# Fitting an antibody to a charged surface of a DUF3363 protein

A surface that mixes acidic and basic side chains poses an awkward chemical problem: a binder must pay for the water it displaces, and a charge that suits one residue may repel its neighbor. Here that surface belongs to a DUF3363 domain-containing protein from Alphaproteobacteria, and the binder is an antibody Fv. All structures and binding outcomes below are computed predictions, with no assay behind them.

Target sequence: MPRGTRHTITGRLGQSARGYVLRVDDGGVWTLDPDRTLHRWLGKRVTVEGERIGFDILSVERIGAAGDL

Starting Fv: VH: EVQLVQSGAEVKKPGASVKVSCKASGYNFLFYRIHWVRQAPGQGLEWIGGILPIINSKKYRRKFQGRVTMTADTSTSTVYMELSSLRSEDTAVYYCTRRHDDDEDNARDYWGQGTLVTVSS VL: DVQVTQSPSSLSASVGDRVTITCRSSQSISDSYGNYELSWYLHKPGKAPQLLIYGASNRASGVPDRFSGSGSGTDFTLTISSLQPEDFATYYCLQGFAEPLTFGQGTKVEIK

Co-folded model of the target and the binder:
Amino acid sequence: MPRGTRHTITGRLGQSARGYVLRVDDGGVWTLDPDRTLHRWLGKRVTVEGERIGFDILSVERIGAAGDL
Amino acid sequence: EVQLVQSGAEVKKPGASVKVSCKASGYNFLFYRIHWVRQAPGQGLEWIGGILPIINSKKYRRKFQGRVTMTADTSTSTVYMELSSLRSEDTAVYYCTRRHDDDEDNARDYWGQGTLVTVSS
Amino acid sequence: DVQVTQSPSSLSASVGDRVTITCRSSQSISDSYGNYELSWYLHKPGKAPQLLIYGASNRASGVPDRFSGSGSGTDFTLTISSLQPEDFATYYCLQGFAEPLTFGQGTKVEIK
Repeated sequence: MPRGTRHTITGRLGQSARGYVLRVDDGGVWTLDPDRTLHRWLGKRVTVEGERIGFDILSVERIGAAGDL
Repeated sequence: EVQLVQSGAEVKKPGASVKVSCKASGYNFLFYRIHWVRQAPGQGLEWIGGILPIINSKKYRRKFQGRVTMTADTSTSTVYMELSSLRSEDTAVYYCTRRHDDDEDNARDYWGQGTLVTVSS
Repeated sequence: DVQVTQSPSSLSASVGDRVTITCRSSQSISDSYGNYELSWYLHKPGKAPQLLIYGASNRASGVPDRFSGSGSGTDFTLTISSLQPEDFATYYCLQGFAEPLTFGQGTKVEIK
């Protein structure tokens, strides 16, 4: 059975009542499902790599600074 | 201080279910995944799955899919792992754990004390 | 799935010996910082596992200097520079890069 698609998404990391969110420049919003907290990244532009596991949910496999990628 | 406190030992018959609790304290329960790991007698450590409370995200090792259910109660900061259709090979010590963060100030795992589940006829 | 395989399965050693244990992953396990998502645990009967090394080479809080980790790509090593009486235990590597999380099969370090 195929898993969800894999994505590389750049945006600004925020926090909401529903957890960590990645706000993409085109207006899209992803809810993130990380293994560890992302507090060090809050408010920063980041690139997230991971698997889509829901309509707007991205399982986080890799995260890094957007300017460095 | 971060603590994970598990429910007590259980003795079960084959075919029954067991529900083990893990009460968390000393940190923001919602933002950390709690993992479950077991060790059967004479065997190595085996990952069962994990739950991230804030989004109710549950991830199970394939061999347990269909027999395991993990839930979180945010009002009591407690995670539960229920394993159904028990077999003798499910006899093990079950641990809940919160893995270390990449925070430079504190690189520690936190583990519950373990819960012995014995499945015997 | 990412598998990790330990070698040896067991070994006998004396207090003061240098011990090395290896762990090989089925694929690279680099994290977002270029660090490897490879951890080492010590486990004794009746106790919860204890984290020794994370990120392949970083000692966890409170872990003595005699424990060190190294490795890159798919090959990783735990070294105990001078084995102490409290170090006789079973050691596990864990890859945390990809789900399912997978432990090595364990290496039992026994007194000679």

Numbering runs sequentially along each chain, without an antibody scheme. In the starting model, the heavy-chain loops meet target residues Gln15 to Tyr20 and Asp33 to Thr37. Each variant is built on and compared with the reference, the best design so far.

## Around target Asp33, Asp35 and Arg36

Following heavy-chain I54S/S57L/R99Y/D101L, predicted affinity falls sharply. In the reference, Ile54 rests on target Arg18 and Gly19, Ser57 and Asp101 hydrogen-bond to target Asp33 and Thr37 respectively, and Arg99 pairs with target Asp35. The variant has no reliable pose, plausibly because so many partners disappear together.

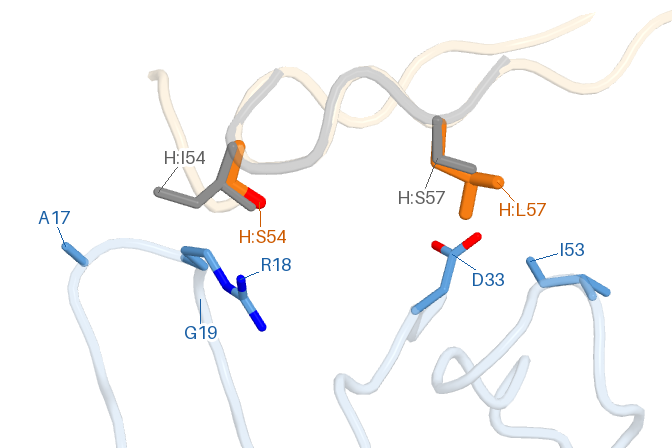
Heavy-chain I54S/S57L laid onto the reference pose, with old side chains gray, new ones orange, and target residues, including Arg18, Gly19 and Asp33, blue. The close-ups each come from a single predicted structure, whose polar contacts are dashed; the description keeps to bonds found in a majority of the models.

Next comes heavy-chain F31S/R33I with light-chain D31N/S32D, and the result is a looser predicted binder. Heavy-chain position 31 leaves target Gln15, Gly19 and Tyr20, while position 33 trades its salt bridge to target Asp33 for a backbone hydrogen bond to Ala17 and packing nearby. Both light-chain residues lose their faint contact with target Arg62. The Fv docks differently, suggesting that it has lost an anchor.

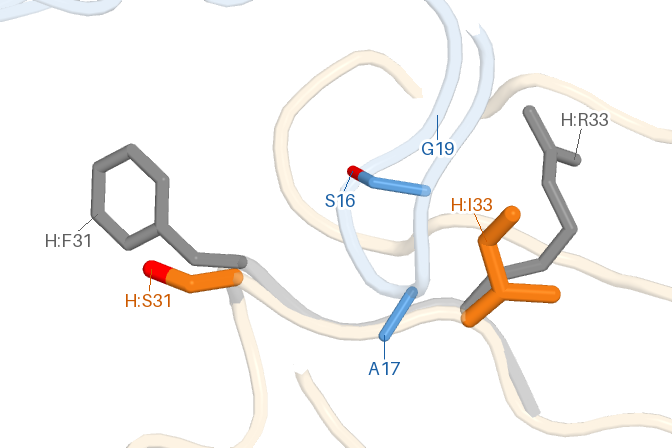
Heavy-chain F31S/R33I near target Ser16, Ala17 and Gly19, with the reference laid onto the variant's pose.

With heavy-chain L52D and light-chain E37R in place, the binder is predicted to underperform the reference badly. Leu52 had packed against target Asp33, and Glu37 had paired with target Arg36. Each mutation would bring like charges together, which may explain why no dependable pose emerges.

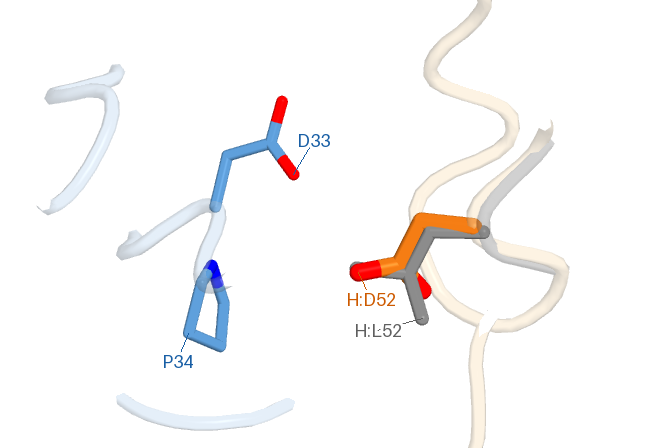
Heavy-chain L52D laid onto the reference pose beside target Asp33 and Pro34.

For the binder carrying heavy-chain R99D/D101G/D102E and light-chain F97H, modelled association is strongly disfavored, and the pose is uncertain. An acid replaces the arginine paired with target Asp35, and glycine removes the side chain bonded to target Thr37. These look more disruptive than lengthening the acid at target Arg36 or replacing a ring that grazes target Glu61, although none is isolated.

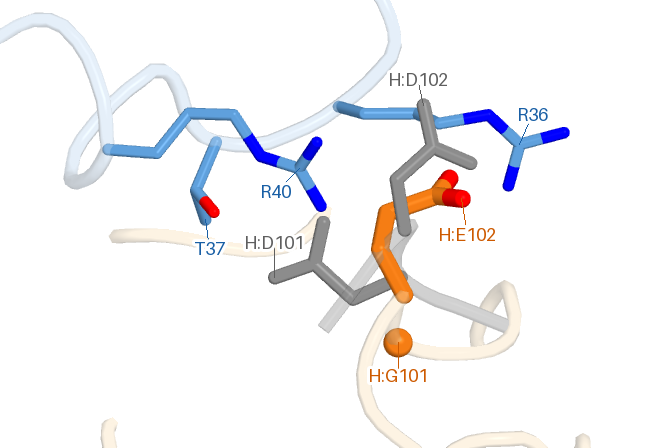
Heavy-chain D101G/D102E laid onto the reference pose near target Arg36, Thr37 and Arg40.

## The packing surface from target Tyr20 to Asp35

After heavy-chain F31D/I55Y, predicted affinity drops far below that of the reference, still the starting Fv. Phe31 had covered target Gln15, Gly19 and Tyr20, and Ile55 had leaned on target Asp33. The new side chains cannot be placed with confidence.

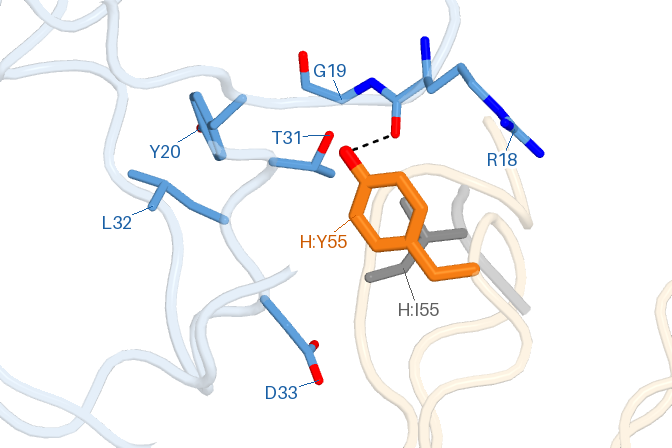
Heavy-chain I55Y with target Arg18, Thr31 and Asp33.

Heavy-chain F31D is then evaluated alone, and it too gives a much looser predicted binder with no settled pose. A carboxylate is probably costly to bury against the uncharged patch around target Tyr20. Since this mutation suffices for a large loss, the effect of I55Y remains unknown.

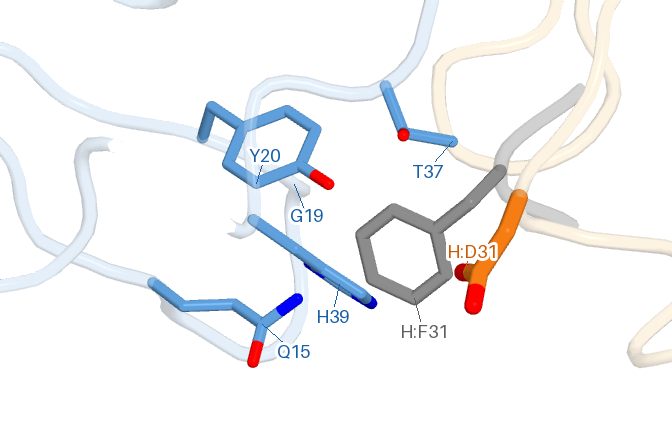
Heavy-chain F31D laid onto the reference pose at target Gln15, Gly19 and Tyr20.

With heavy-chain I55L, the modelled binder appears to outbind the reference. Isoleucine packed only on target Asp33, whereas leucine also reaches Arg18 and Thr31. Moving the branch one carbon outward seems to fit the same nonpolar volume more snugly. Leu55 is carried forward.

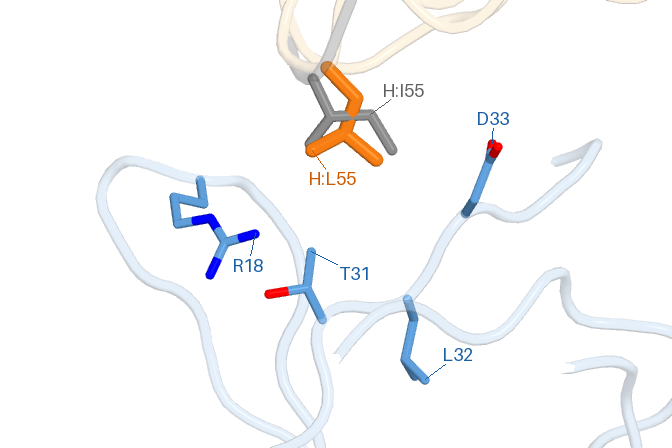
Heavy-chain I55L among target Arg18, Thr31, Leu32 and Asp33.

For light-chain L101F, predicted association is on par with the reference. The ring reaches target Asp35, where leucine made no lasting contact, but brings no evident gain and is not retained.

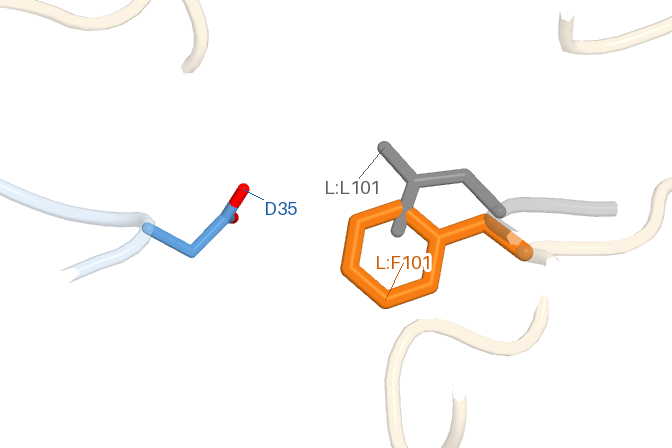
Light-chain L101F beside target Asp35.

Following heavy-chain F31L/L52Y, predicted affinity increases. Leu31 only brushes the patch that phenylalanine covered, while Tyr52 extends the packing on target Asp33 to Pro34. Heavy-chain Asp103 also loses contact with target Arg40. Aromatic rings often sit well on proline, which may offset these losses, but the mutations arrive together and both enter the reference.

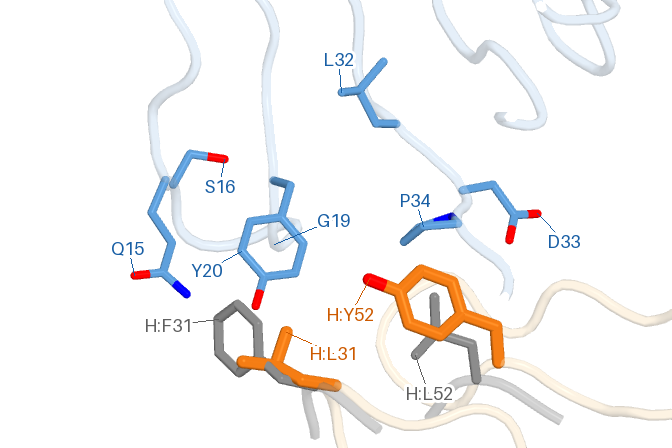
Heavy-chain F31L/L52Y with target Gln15, Tyr20, Asp33 and Pro34.

The next variant is heavy-chain Y52L/K58R, a looser binder by prediction. Leu52 keeps target Asp33 but gives up Pro34, and neither side chain at position 58 holds a target contact. Losing the ring is the likelier cause in this background.

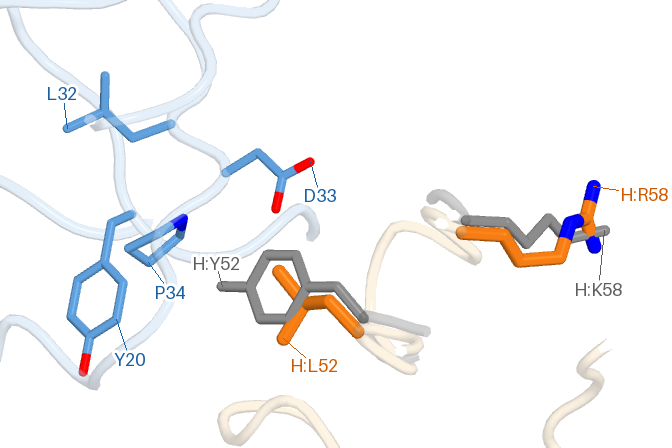
Heavy-chain Y52L/K58R with target Tyr20, Asp33 and Pro34.

## The light-chain flank and the central loop

With heavy-chain L55V/K59L and light-chain S32M/Y33H, the binder is expected to fall far short of the reference. The mutations alter Leu55's packing, remove Lys59's hydrogen bond to target Ser59, and change the flank where Ser32 grazes target Arg62 and Leu69 and Tyr33 covers target Ile63, Gly64, Asp68 and Leu69. Without a trustworthy pose, the loss cannot be apportioned.

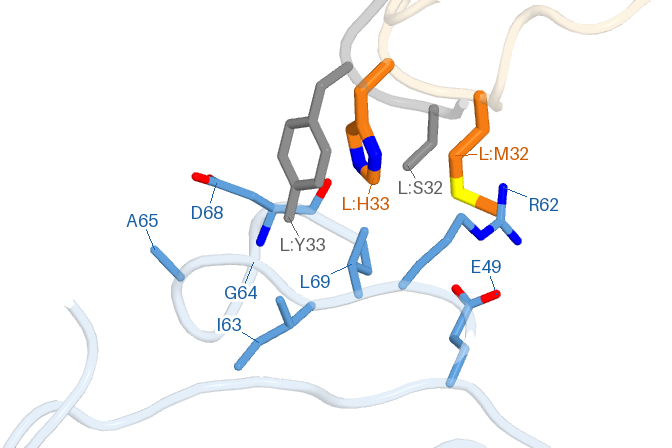
Light-chain S32M/Y33H laid onto the reference pose near target Arg62, Ile63, Gly64 and Leu69.

For heavy-chain Y32K/Y52V/H100D with light-chain D31Q, computed association is heavily disfavored. Packing by positions 32 and 52 dwindles to glancing contact with target Thr37 and Asp33, and Gln31 no longer brushes target Arg62. Asp100 loses histidine's hydrogen bonds and packing to target Arg36, despite its complementary charge. As the pose shifts, target Asp35 exchanges heavy-chain His35 and Arg99 for salt bridges to Arg33 and Lys59, which apparently do not compensate.

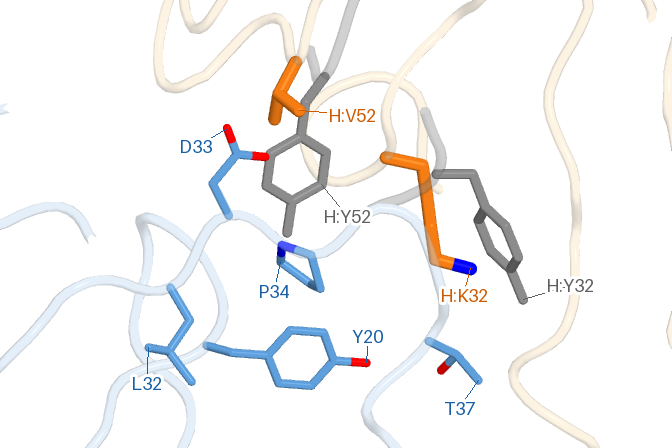
Heavy-chain Y32K/Y52V with target Asp33, Pro34 and Thr37.

After heavy-chain Y32R/Y52R/S57D with light-chain Y33F, predicted affinity decreases steeply, leaving no credible pose. Arginines replace rings that lay on target Thr37, Asp33 and Pro34, and an acid replaces the serine bonded to Asp33, probably repelling it. The light-chain mutation removes only a hydroxyl from the ring near target Ile63, and its effect cannot be separated here.

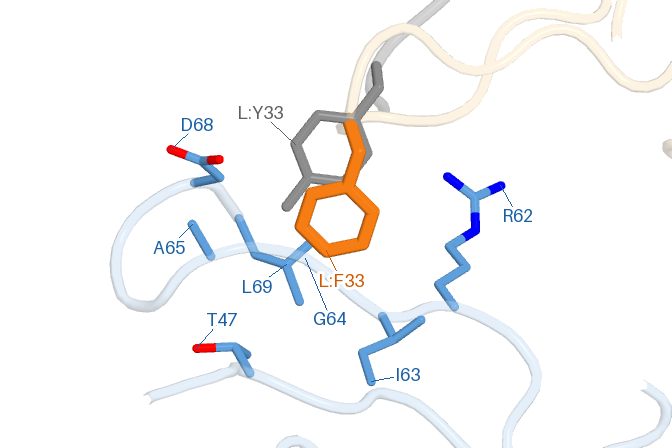
Light-chain Y33F with target Ile63, Gly64, Asp68 and Leu69.

Heavy-chain H100Y with light-chain Y33F/E99Y/L101F is evaluated next and yields a tighter predicted binder. Tyr100 still packs against and hydrogen-bonds to target Arg36, though the backbone bond is lost. Phe33 keeps target Ile63 and Gly64 while exchanging Asp68 and Leu69 for Thr47 and Arg62. From positions previously out of steady contact, Tyr99 grazes target Asp35 and Ser59, and Phe101 rests on Asp35. Broader coverage may explain the gain, and all four mutations are kept.

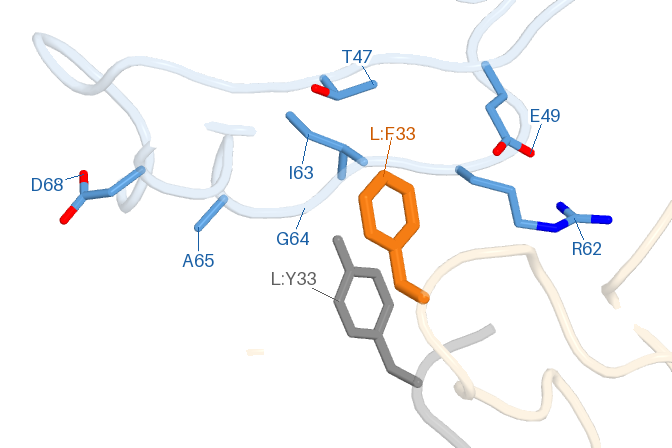
Light-chain Y33F with target Thr47, Arg62, Ile63 and Gly64.

With light-chain A98K in place, the binder is predicted to match the reference. Alanine had no stable contact, and lysine brings a like charge near target Arg6 at no evident cost. Ala98 stays.

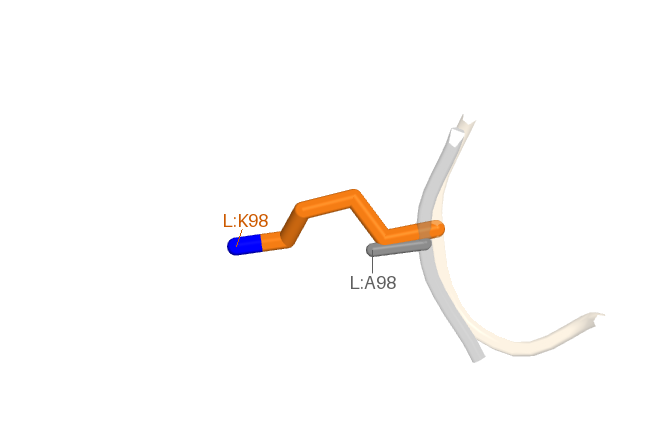
Light-chain A98K, with no target residue near enough to be drawn.

For heavy-chain Y52L/Y100H with light-chain F33Y/A98G, predicted association is about level with the reference, which is retained. Leu52 loses target Pro34, His100 regains the backbone bond to target Arg36, Tyr33 returns toward target Asp68 and Leu69, and position 98 remains out of contact. Meanwhile, target Asp35 gains a salt bridge from heavy-chain Arg33 and firmer packing from light-chain Tyr99. These may compensate, and heavy-chain Tyr52 is evidently dispensable in this combination.

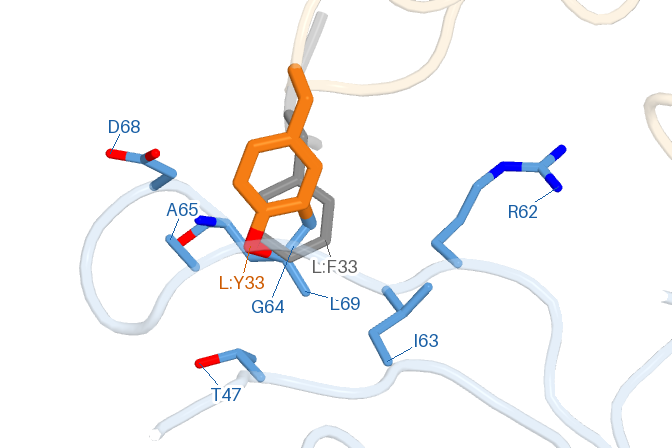
Light-chain F33Y with target Thr47, Gly64, Asp68 and Leu69.

## The whole interface

The best design carries heavy-chain F31L/L52Y/I55L/H100Y and light-chain Y33F/E99Y/L101F. Its interface is confidently modelled, and it is predicted to bind far better than the starting Fv.

Final Fv: VH: EVQLVQSGAEVKKPGASVKVSCKASGYNFLLYRIHWVRQAPGQGLEWIGGIYPILNSKKYRRKFQGRVTMTADTSTSTVYMELSSLRSEDTAVYYCTRRYDDDEDNARDYWGQGTLVTVSS VL: DVQVTQSPSSLSASVGDRVTITCRSSQSISDSFGNYELSWYLHKPGKAPQLLIYGASNRASGVPDRFSGSGSGTDFTLTISSLQPEDFATYYCLQGFAYPFTFGQGTKVEIK

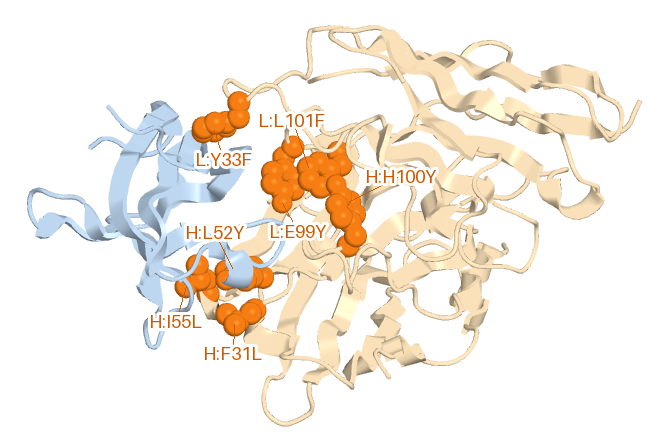
The final complex, with the target pale blue, the binder pale orange and side chains that differ from the start as orange spheres.

The predictions favor preserving a polar core, although the evidence comes from combined mutations. Heavy-chain Arg33 and Ser57 meet target Asp33, heavy-chain His35 and Arg99 meet target Asp35, and heavy-chain Asp102 and light-chain Glu37 pair with target Arg36. Heavy-chain Lys59 and Asp101 add hydrogen bonds to target Ser59 and Thr37.

Around that core, they favor nonpolar and aromatic packing. Heavy-chain Leu55 is the only gain isolated to one mutation. Elsewhere on that chain, position 31 accepts phenylalanine or leucine, 52 tyrosine or, depending on context, leucine, and 100 tyrosine or histidine. On the light chain, either phenylalanine or tyrosine serves at 33, and rings at 99 and 101 accompany the best predictions, though Phe101 alone is neutral.

The clearest thing to avoid is aspartate at heavy-chain 31. The predictions also argue against combinations that put acids against target Asp33 or Asp35, reverse the charge of light-chain Glu37, or strip away several core partners at once.